The target was the S-adenosylmethionine decarboxylase proenzyme from a marine sediment metagenome, in a sequence that may represent just one domain of the protein. The site lay mostly across its β-strands, where hydrophobic and aromatic side chains mixed with histidines and glutamates, with a few loops and a short stretch of helix at the edges.

The target had this sequence: MAILIIGGKARRNKEVLHDHDVLREWMPELCRLIGMKPVGDVHIQPYGHWEGGAPSAVQFVEESAILIHTYPERDYIEFVLHSCKAIPGEGPEGGPVTDAIVAQLALDVRERHYLGSFNWRTLSQ

The starting point was a 64-residue minibinder: MSPSEFEFLALVILFFLSQAGKSPEELEEEGRELAKNIDDPELREAFLEVVKIQIRMRFNPDRN

Co-folded model of the target and the binder:
């Protein structure tokens, strides 16, 4: 099991941060770019005082999920990939999923957390 | 996907979607309450780590 958490400022394609229709089309395309098959539709829950509500989005993929929160007023995106499998090539130092997110948004990465390749028994020691 | 892995994913999604309009203290309490649904102590600790990271990212001024 692996969990990738990325937070950063988008420098292009900022419509995904506030336009729900753009985000709904983008998330399955992002899945394909990182080699993950989208399953079902994107669920978007609006929040905050942004016009139309800033999105909290969930896209299921096979045995995994991609979660996105945005803060459009700050050009900020929070990306979470929760995979029940290892994410191919992804690790503590980066990988193809990180590279895809960065490339899509010209992302200024502020935080990156890779919680994976854990021996879950080691966490309990 | 094992039942424990599915339960973990479901709880992460529920926590992620419930964050709007809540204080860090409210989110910490909700995270602890959701964690009670995880029987596996290793998965429970991983869930609590995810909760801590998400709260910090949401309320950390470095997002600017």
């Amino acid at each position: 099991m692996a969990i990738l958490i990325i937070g950063g400022k988008a420098r292009r394609n900022k419509e995904v941060l506030h336009d729900h229709d753009v985000l709904r089309e983008w998330m399955p395309e992002l899945c394909r770019l990182i080699g993950m098959k989208p399953v079902g539709d994107v669920h978007i829950q609006p929040y905050g005082h942004w016009e139309g509500g800033a999105p909290s989005a969930v896209q299921f993929v096979e045995e995994s999920a991609i979660l996105i929160h945005t803060y459009p007023e700050r050009d900020y995106i929070e990306f979470v990939l929760h995979s029940c499998k290892a994410i191919p090539g992804e690790g503590p130092e980066g990988g193809p999923v990180t590279d895809a997110i960065v490339a899509q948004l010209a992302l200024d990465v502020r935080e990156r957390h890779y919680l994976g390749s854990f021996n879950w028994r080691t966490l309990s020691q | 996907m094992s039942p424990s892995e599915f339960e973990f994913l479901a709880l992460v999604i529920l926590f992620f979607l419930s964050q709007a309009g809540k204080s860090p203290e409210e989110l910490e309490e909700e995270g602890r309450e959701l964690a009670k649904n995880i029987d596996d102590p290793e998965l429970r600790e991983a869930f609590l780590e995810v909760v801590k990271i998400q709260i910090r990212m949401r309320f950390n001024p470095d997002r600017n």

The binder met the site mainly through its first and third helices. Each design was made from the best one so far, called the parent, and was compared with it. All the structures and effects described here were predicted by computation and assessed at the binding interface, not measured.

The first design, A20W, was predicted to be tolerated, with no real change. Binder A20 sat in the loop after the first helix, against target Y47. Tryptophan kept that contact and reached target G48 and H49 as well, but covering more surface brought no evident benefit, and the parent stayed.

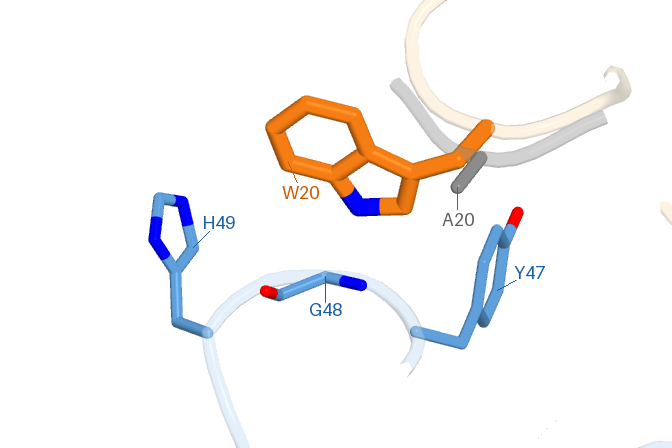
The A20W edit is shown near target Y47, G48 and H49, with the old side chain in gray, the new one in orange and target residues in blue. Throughout, dashed lines are the polar contacts of just the one model drawn; the text counts only contacts that most of the models share.

A46P, in the third helix, came out level with the parent in the prediction. The alanine had touched target W120, while proline found no lasting partner. Elsewhere, binder F8 picked up W120 and binder R58 met target Y47, which may have compensated. Proline often disrupts a helix, but perhaps did less harm this near the helix's start. The edit was not kept.

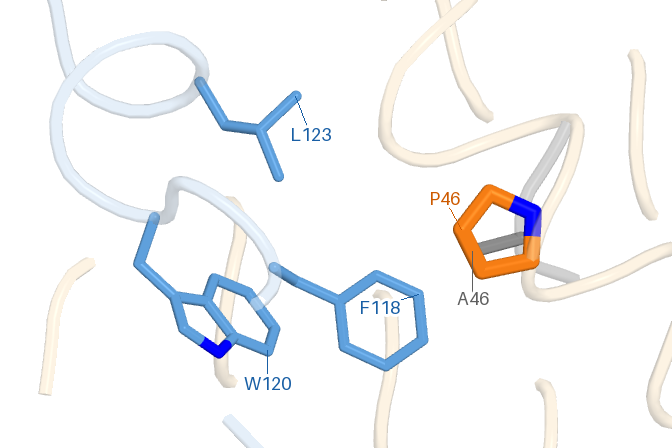
A46P is shown with target F118, W120 and L123.

L17P was predicted to bind worse. In the first helix, binder L17 had rested against target H43 and V58 and made a backbone hydrogen bond to Q45. With proline, the binder could not be placed reliably on the target. Proline lacks both leucine's reach and a backbone NH, so it plausibly disturbed the packing and the helix together.

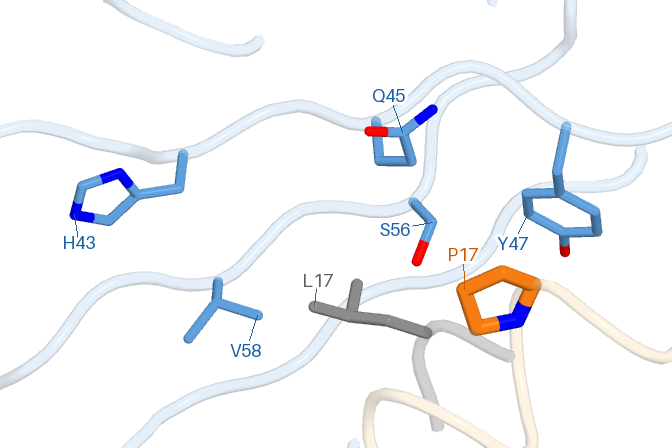
L17P is shown with target H43, Q45, Y47, S56 and V58.

With A20M, predicted binding was essentially unchanged. Methionine lay against target Y47 just as alanine had. Together with the tryptophan result, this suggested that the loop position had room for larger side chains but gained little from nonpolar bulk alone. The starting design remained the parent.

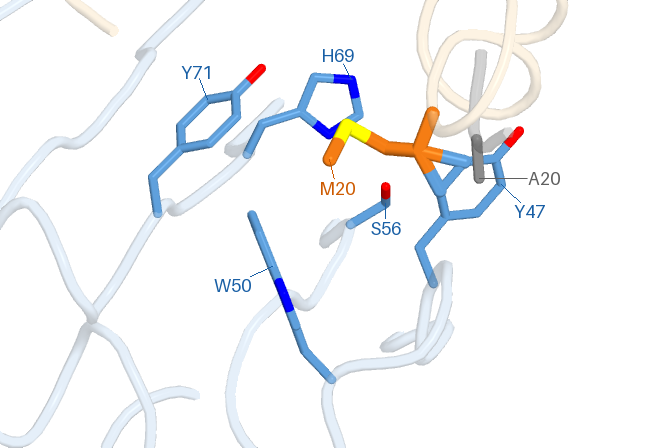
A20M is shown with target Y47, W50, S56, H69 and Y71.

R58K came out ahead in the prediction. At the end of the third helix, the arginine had only grazed target Y47, Y71 and E78, whereas lysine formed a hydrogen bond to Y47. The charge was the same, so the shorter side chain may simply have placed its donor better. Binder M1 also gained a backbone hydrogen bond to target E63, and binder L9 reached target S64. This design became the parent.

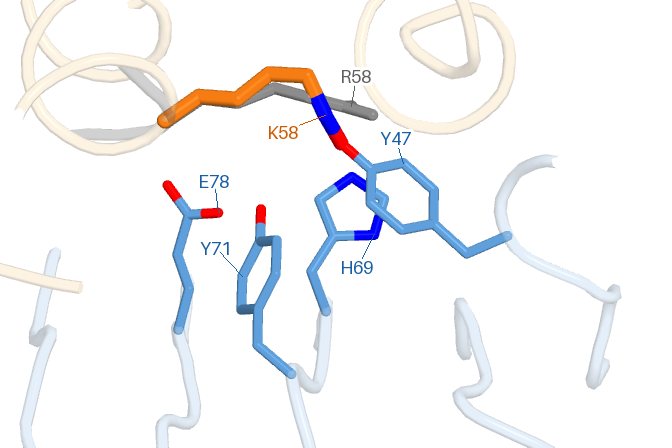
R58K is shown with target Y47, H69, Y71 and E78.

The pair A20E and A46I was expected to enhance affinity. Glutamate kept the alanine's contacts with target Y47 and G48 and added a hydrogen bond to the G48 backbone, something neither tryptophan nor methionine had made. At binder position 46, isoleucine exchanged target W120 for L115 and S117, where a branched hydrophobic side chain could lie along the strand's end. Binder E42 also came to touch S117. Either edit could have supplied the gain, and both were carried forward.

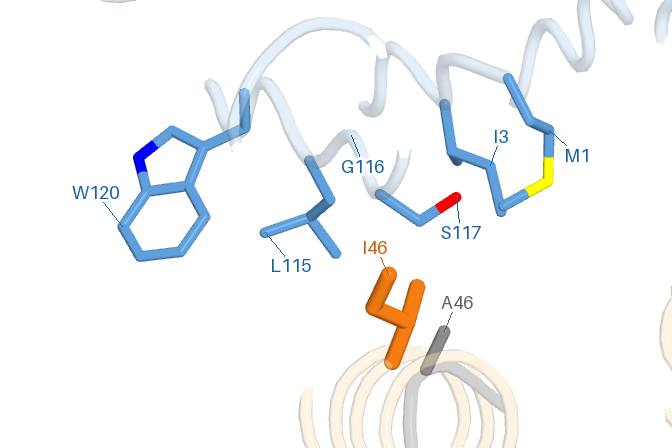
A46I is shown with target M1, I3, L115, G116, S117 and W120.

L17D with V50K brought a large predicted loss. Binder L17 had been lying against target Q45 and V58, and binder V50, in the third helix, against target I3 and I5. The variant had no dependable binding pose. Each edit put a charge against greasy strand residues, where shedding water would probably be costly, though the two effects could not be separated.

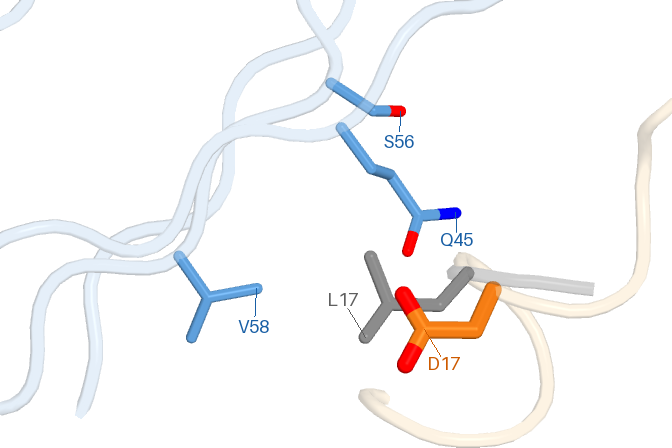
L17D is shown with target Q45, S56 and V58, with the variant laid onto the parent's pose.

E49I and R63N together came out behind in the prediction. Isoleucine touched target L115, as the third-helix glutamate had. In the binder's tail, R63 had lacked a regular partner, while asparagine met target Y76 and hydrogen-bonded to E111. However, binder E42 and I46 both lost target S117, and binder M1 lost its hydrogen bond to target E63. Those losses may have outweighed the new tail contacts, and the parent stayed.

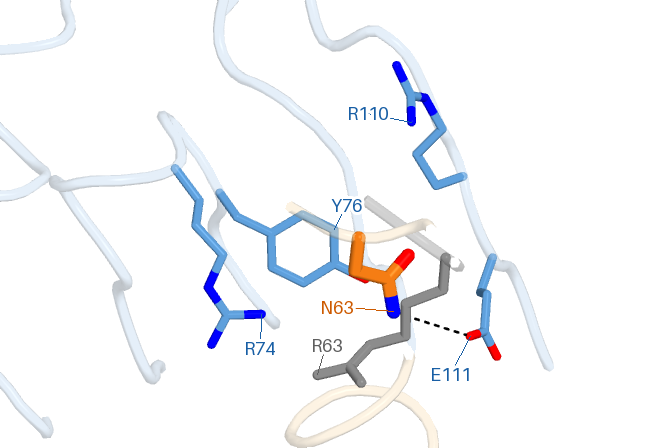
R63N is shown with target R74, Y76, R110 and E111.

F8L with V12A, both in the first helix, was predicted to be severely damaging. Binder F8 had spread its ring over target M1, I3 and H82, and binder V12 had brushed target L67. Neither smaller replacement held a contact, and binder M1, E42 and I46 lost interactions too. The missing ring seemed the likelier cause, since it had touched more of the target, but it was not tested alone.

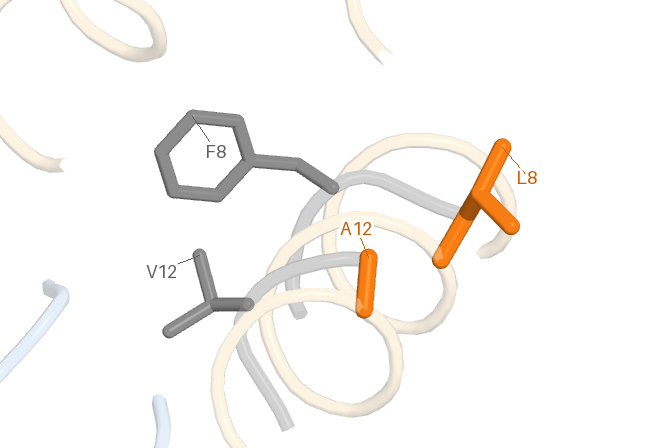
F8L and V12A are shown with the old binder laid onto the new pose, and no target residue is close enough to be drawn.

L9M with R56E was expected to reduce affinity sharply. Binder L9, in the first helix, had nestled against target A65 and H82. Binder R56, in the third, had formed a salt bridge with target E111 and a hydrogen bond to H113. No trustworthy pose emerged for the variant. Reversing the charge would set one carboxylate against another, a plausible explanation, although the methionine may also have contributed.

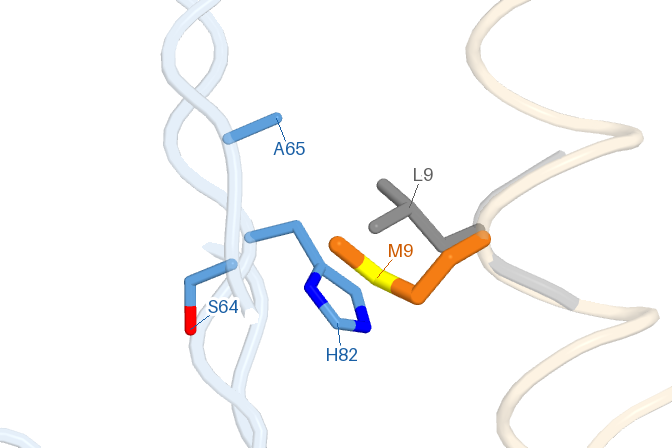
L9M is shown with target S64, A65 and H82, with the variant laid onto the parent's pose.

F16L with E20A fell far behind in the prediction. From the first helix, binder F16 had covered target L67, I68, H69 and V80 and made a backbone hydrogen bond to H69, while binder E20 had bonded to the backbone of target G48. The variant could not be positioned with confidence. Earlier designs had held a pose with alanine at position 20, so suspicion fell mainly on losing the broad aromatic ring, though this pair did not prove it.

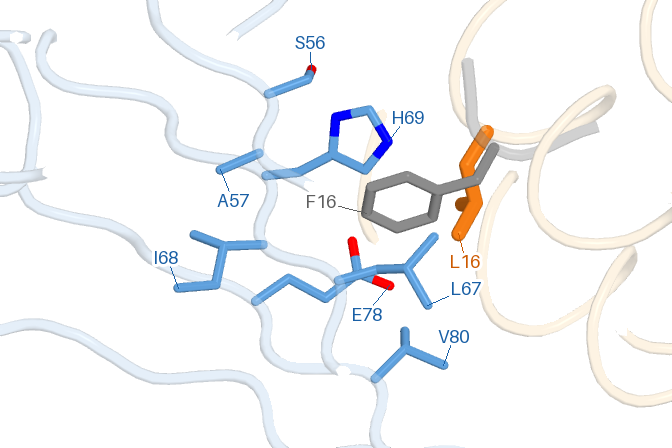
F16L is shown with target S56, A57, L67, I68, H69, E78 and V80.

L9Y was a predicted loss. The leucine had touched target A65 and H82. Tyrosine kept H82, reached S64 and C84, and hydrogen-bonded to the backbone of S64 and A65. Other contacts rearranged: binder M1 moved from target E63 to C84, binder V12 and L43 found new partners, and binder I13 lost target V58. The larger ring may have nudged the helix out of its seat, at a cost the new hydrogen bonds did not repay.

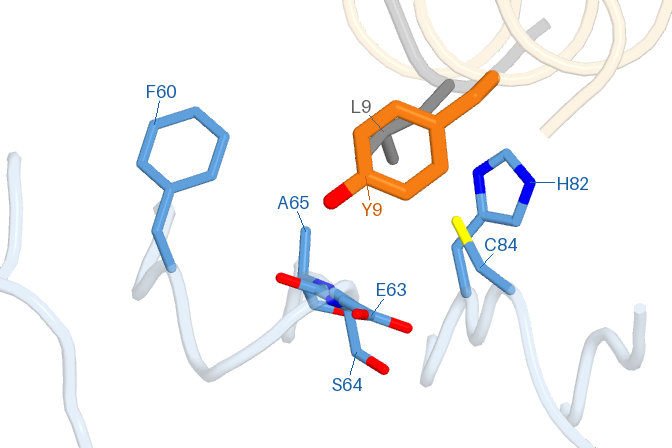
L9Y is shown with target F60, E63, S64, A65, H82 and C84.

V50P was predicted to bind far worse. The valine had sat on target I3 and I5, and with proline no reliable complex was modelled. Unlike position 46, this one lay in the middle of the third helix, where proline would probably break the backbone hydrogen bonding and spoil the fit against those isoleucines.

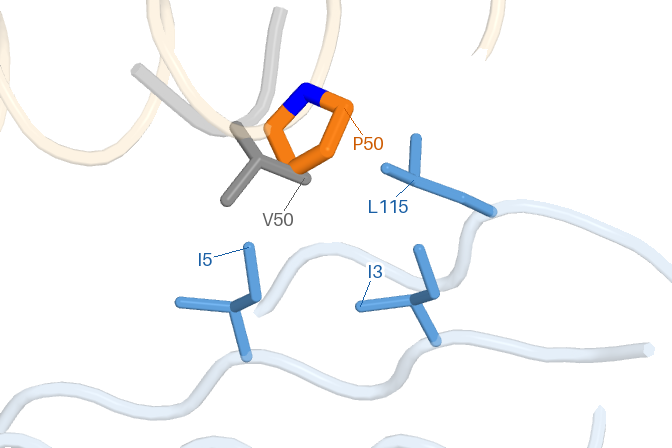
V50P is shown with target I3, I5 and L115.

E5T with R56K was expected to reduce affinity. Near the start of the first helix, binder E5 had only skimmed target M1, H82 and C84, and threonine settled against C84. Lysine at position 56 kept the positive charge but hardly reached target E111, losing both the salt bridge and the hydrogen bond to H113. The binder's tail gained contacts with target Y76 and R74, yet the parent stayed. Arginine's length and forked head probably mattered, although the threonine's share was unknown.

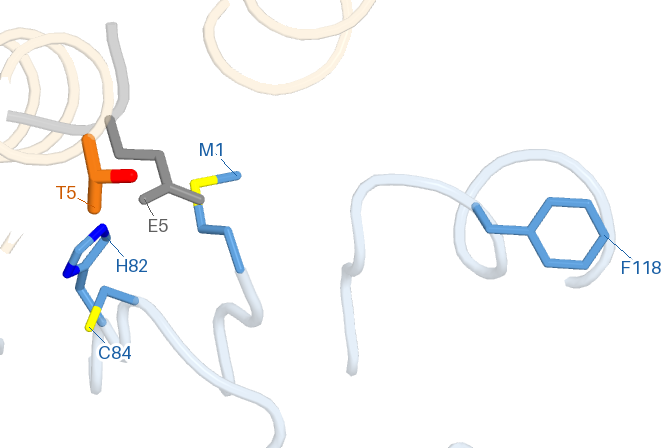
E5T is shown with target M1, H82, C84 and F118.

For E5I with E49D, the predicted loss was large. Binder E5 had made only glancing contacts, and binder E49 had leaned on target L115, yet the variant had no convincing pose. Those modest contacts did not explain so large an effect. Aspartate is shorter than glutamate and less suited to a helix, but that remained a guess at the cause.

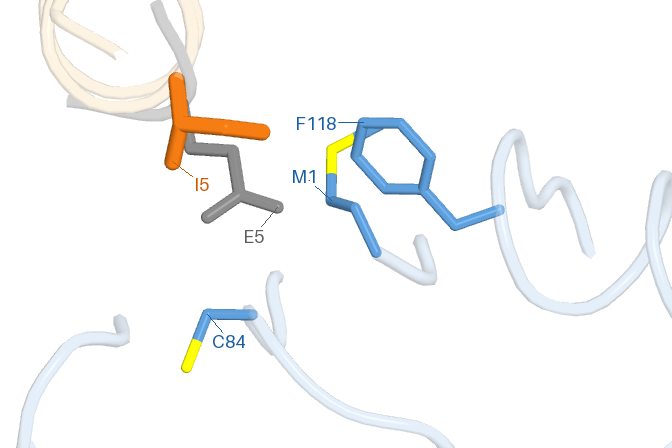
E5I is shown with target M1, C84 and F118, with the variant laid onto the parent's pose.

L11G with L14I was predicted to be advantageous. Neither first-helix position held a consistent target contact, before or after. Binder R63 gained target Y76, while binder M1 lost its hydrogen bond to target E63 and binder L9 lost A65. The contacts did not account for the gain, which may have reflected an indirect change in the binder's own packing. Both edits were kept.

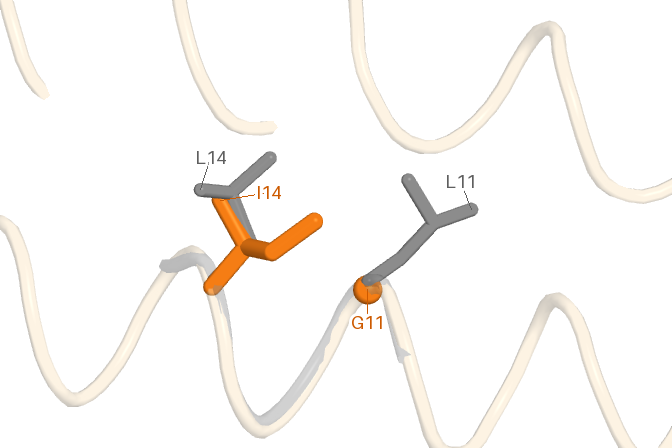
L11G and L14I are shown, with no target residue close enough to be drawn.

That design was the best overall. It carried L11G, L14I, A20E, A46I and R58K, had a confidently modelled interface, and was predicted to bind far better than the start.

Its sequence was: MSPSEFEFLAGVIIFFLSQEGKSPEELEEEGRELAKNIDDPELREIFLEVVKIQIRMKFNPDRN

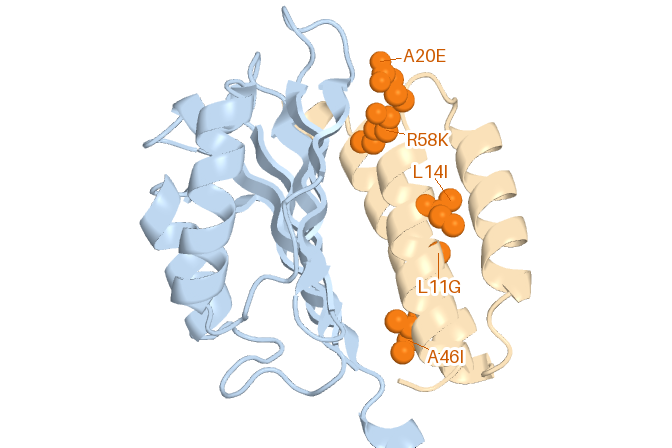
The whole final complex is shown with the target in pale blue, the binder in pale orange and the side chains that differ from the start as orange spheres.

Taken together, the predictions favored two intact helices laying hydrophobic side chains across the target's strands. On the binder's first helix, that meant aromatic F8 against target M1, I3 and H82, aromatic F16 over L67, H69 and V80, leucine rather than tyrosine at position 9, and aliphatic I13 and L17 on target V58. On the third helix, binder V50, I53 and M57 covered the area around target I3 and I5, with I46 near S117.

At the rim, the predictions favored well-placed polar groups: binder R56 toward target E111 and H113, binder E20 toward the G48 backbone, and lysine at position 58, although its hydrogen bond to target Y47 was not evident in the final model. They disfavored proline at binder positions 17 and 50. From paired edits, and so less certainly, they also argued against charges at those positions, smaller side chains at 8 and 16, and replacing R56 or E49. Extra contacts alone were no guarantee of better predicted binding, especially when existing ones were lost.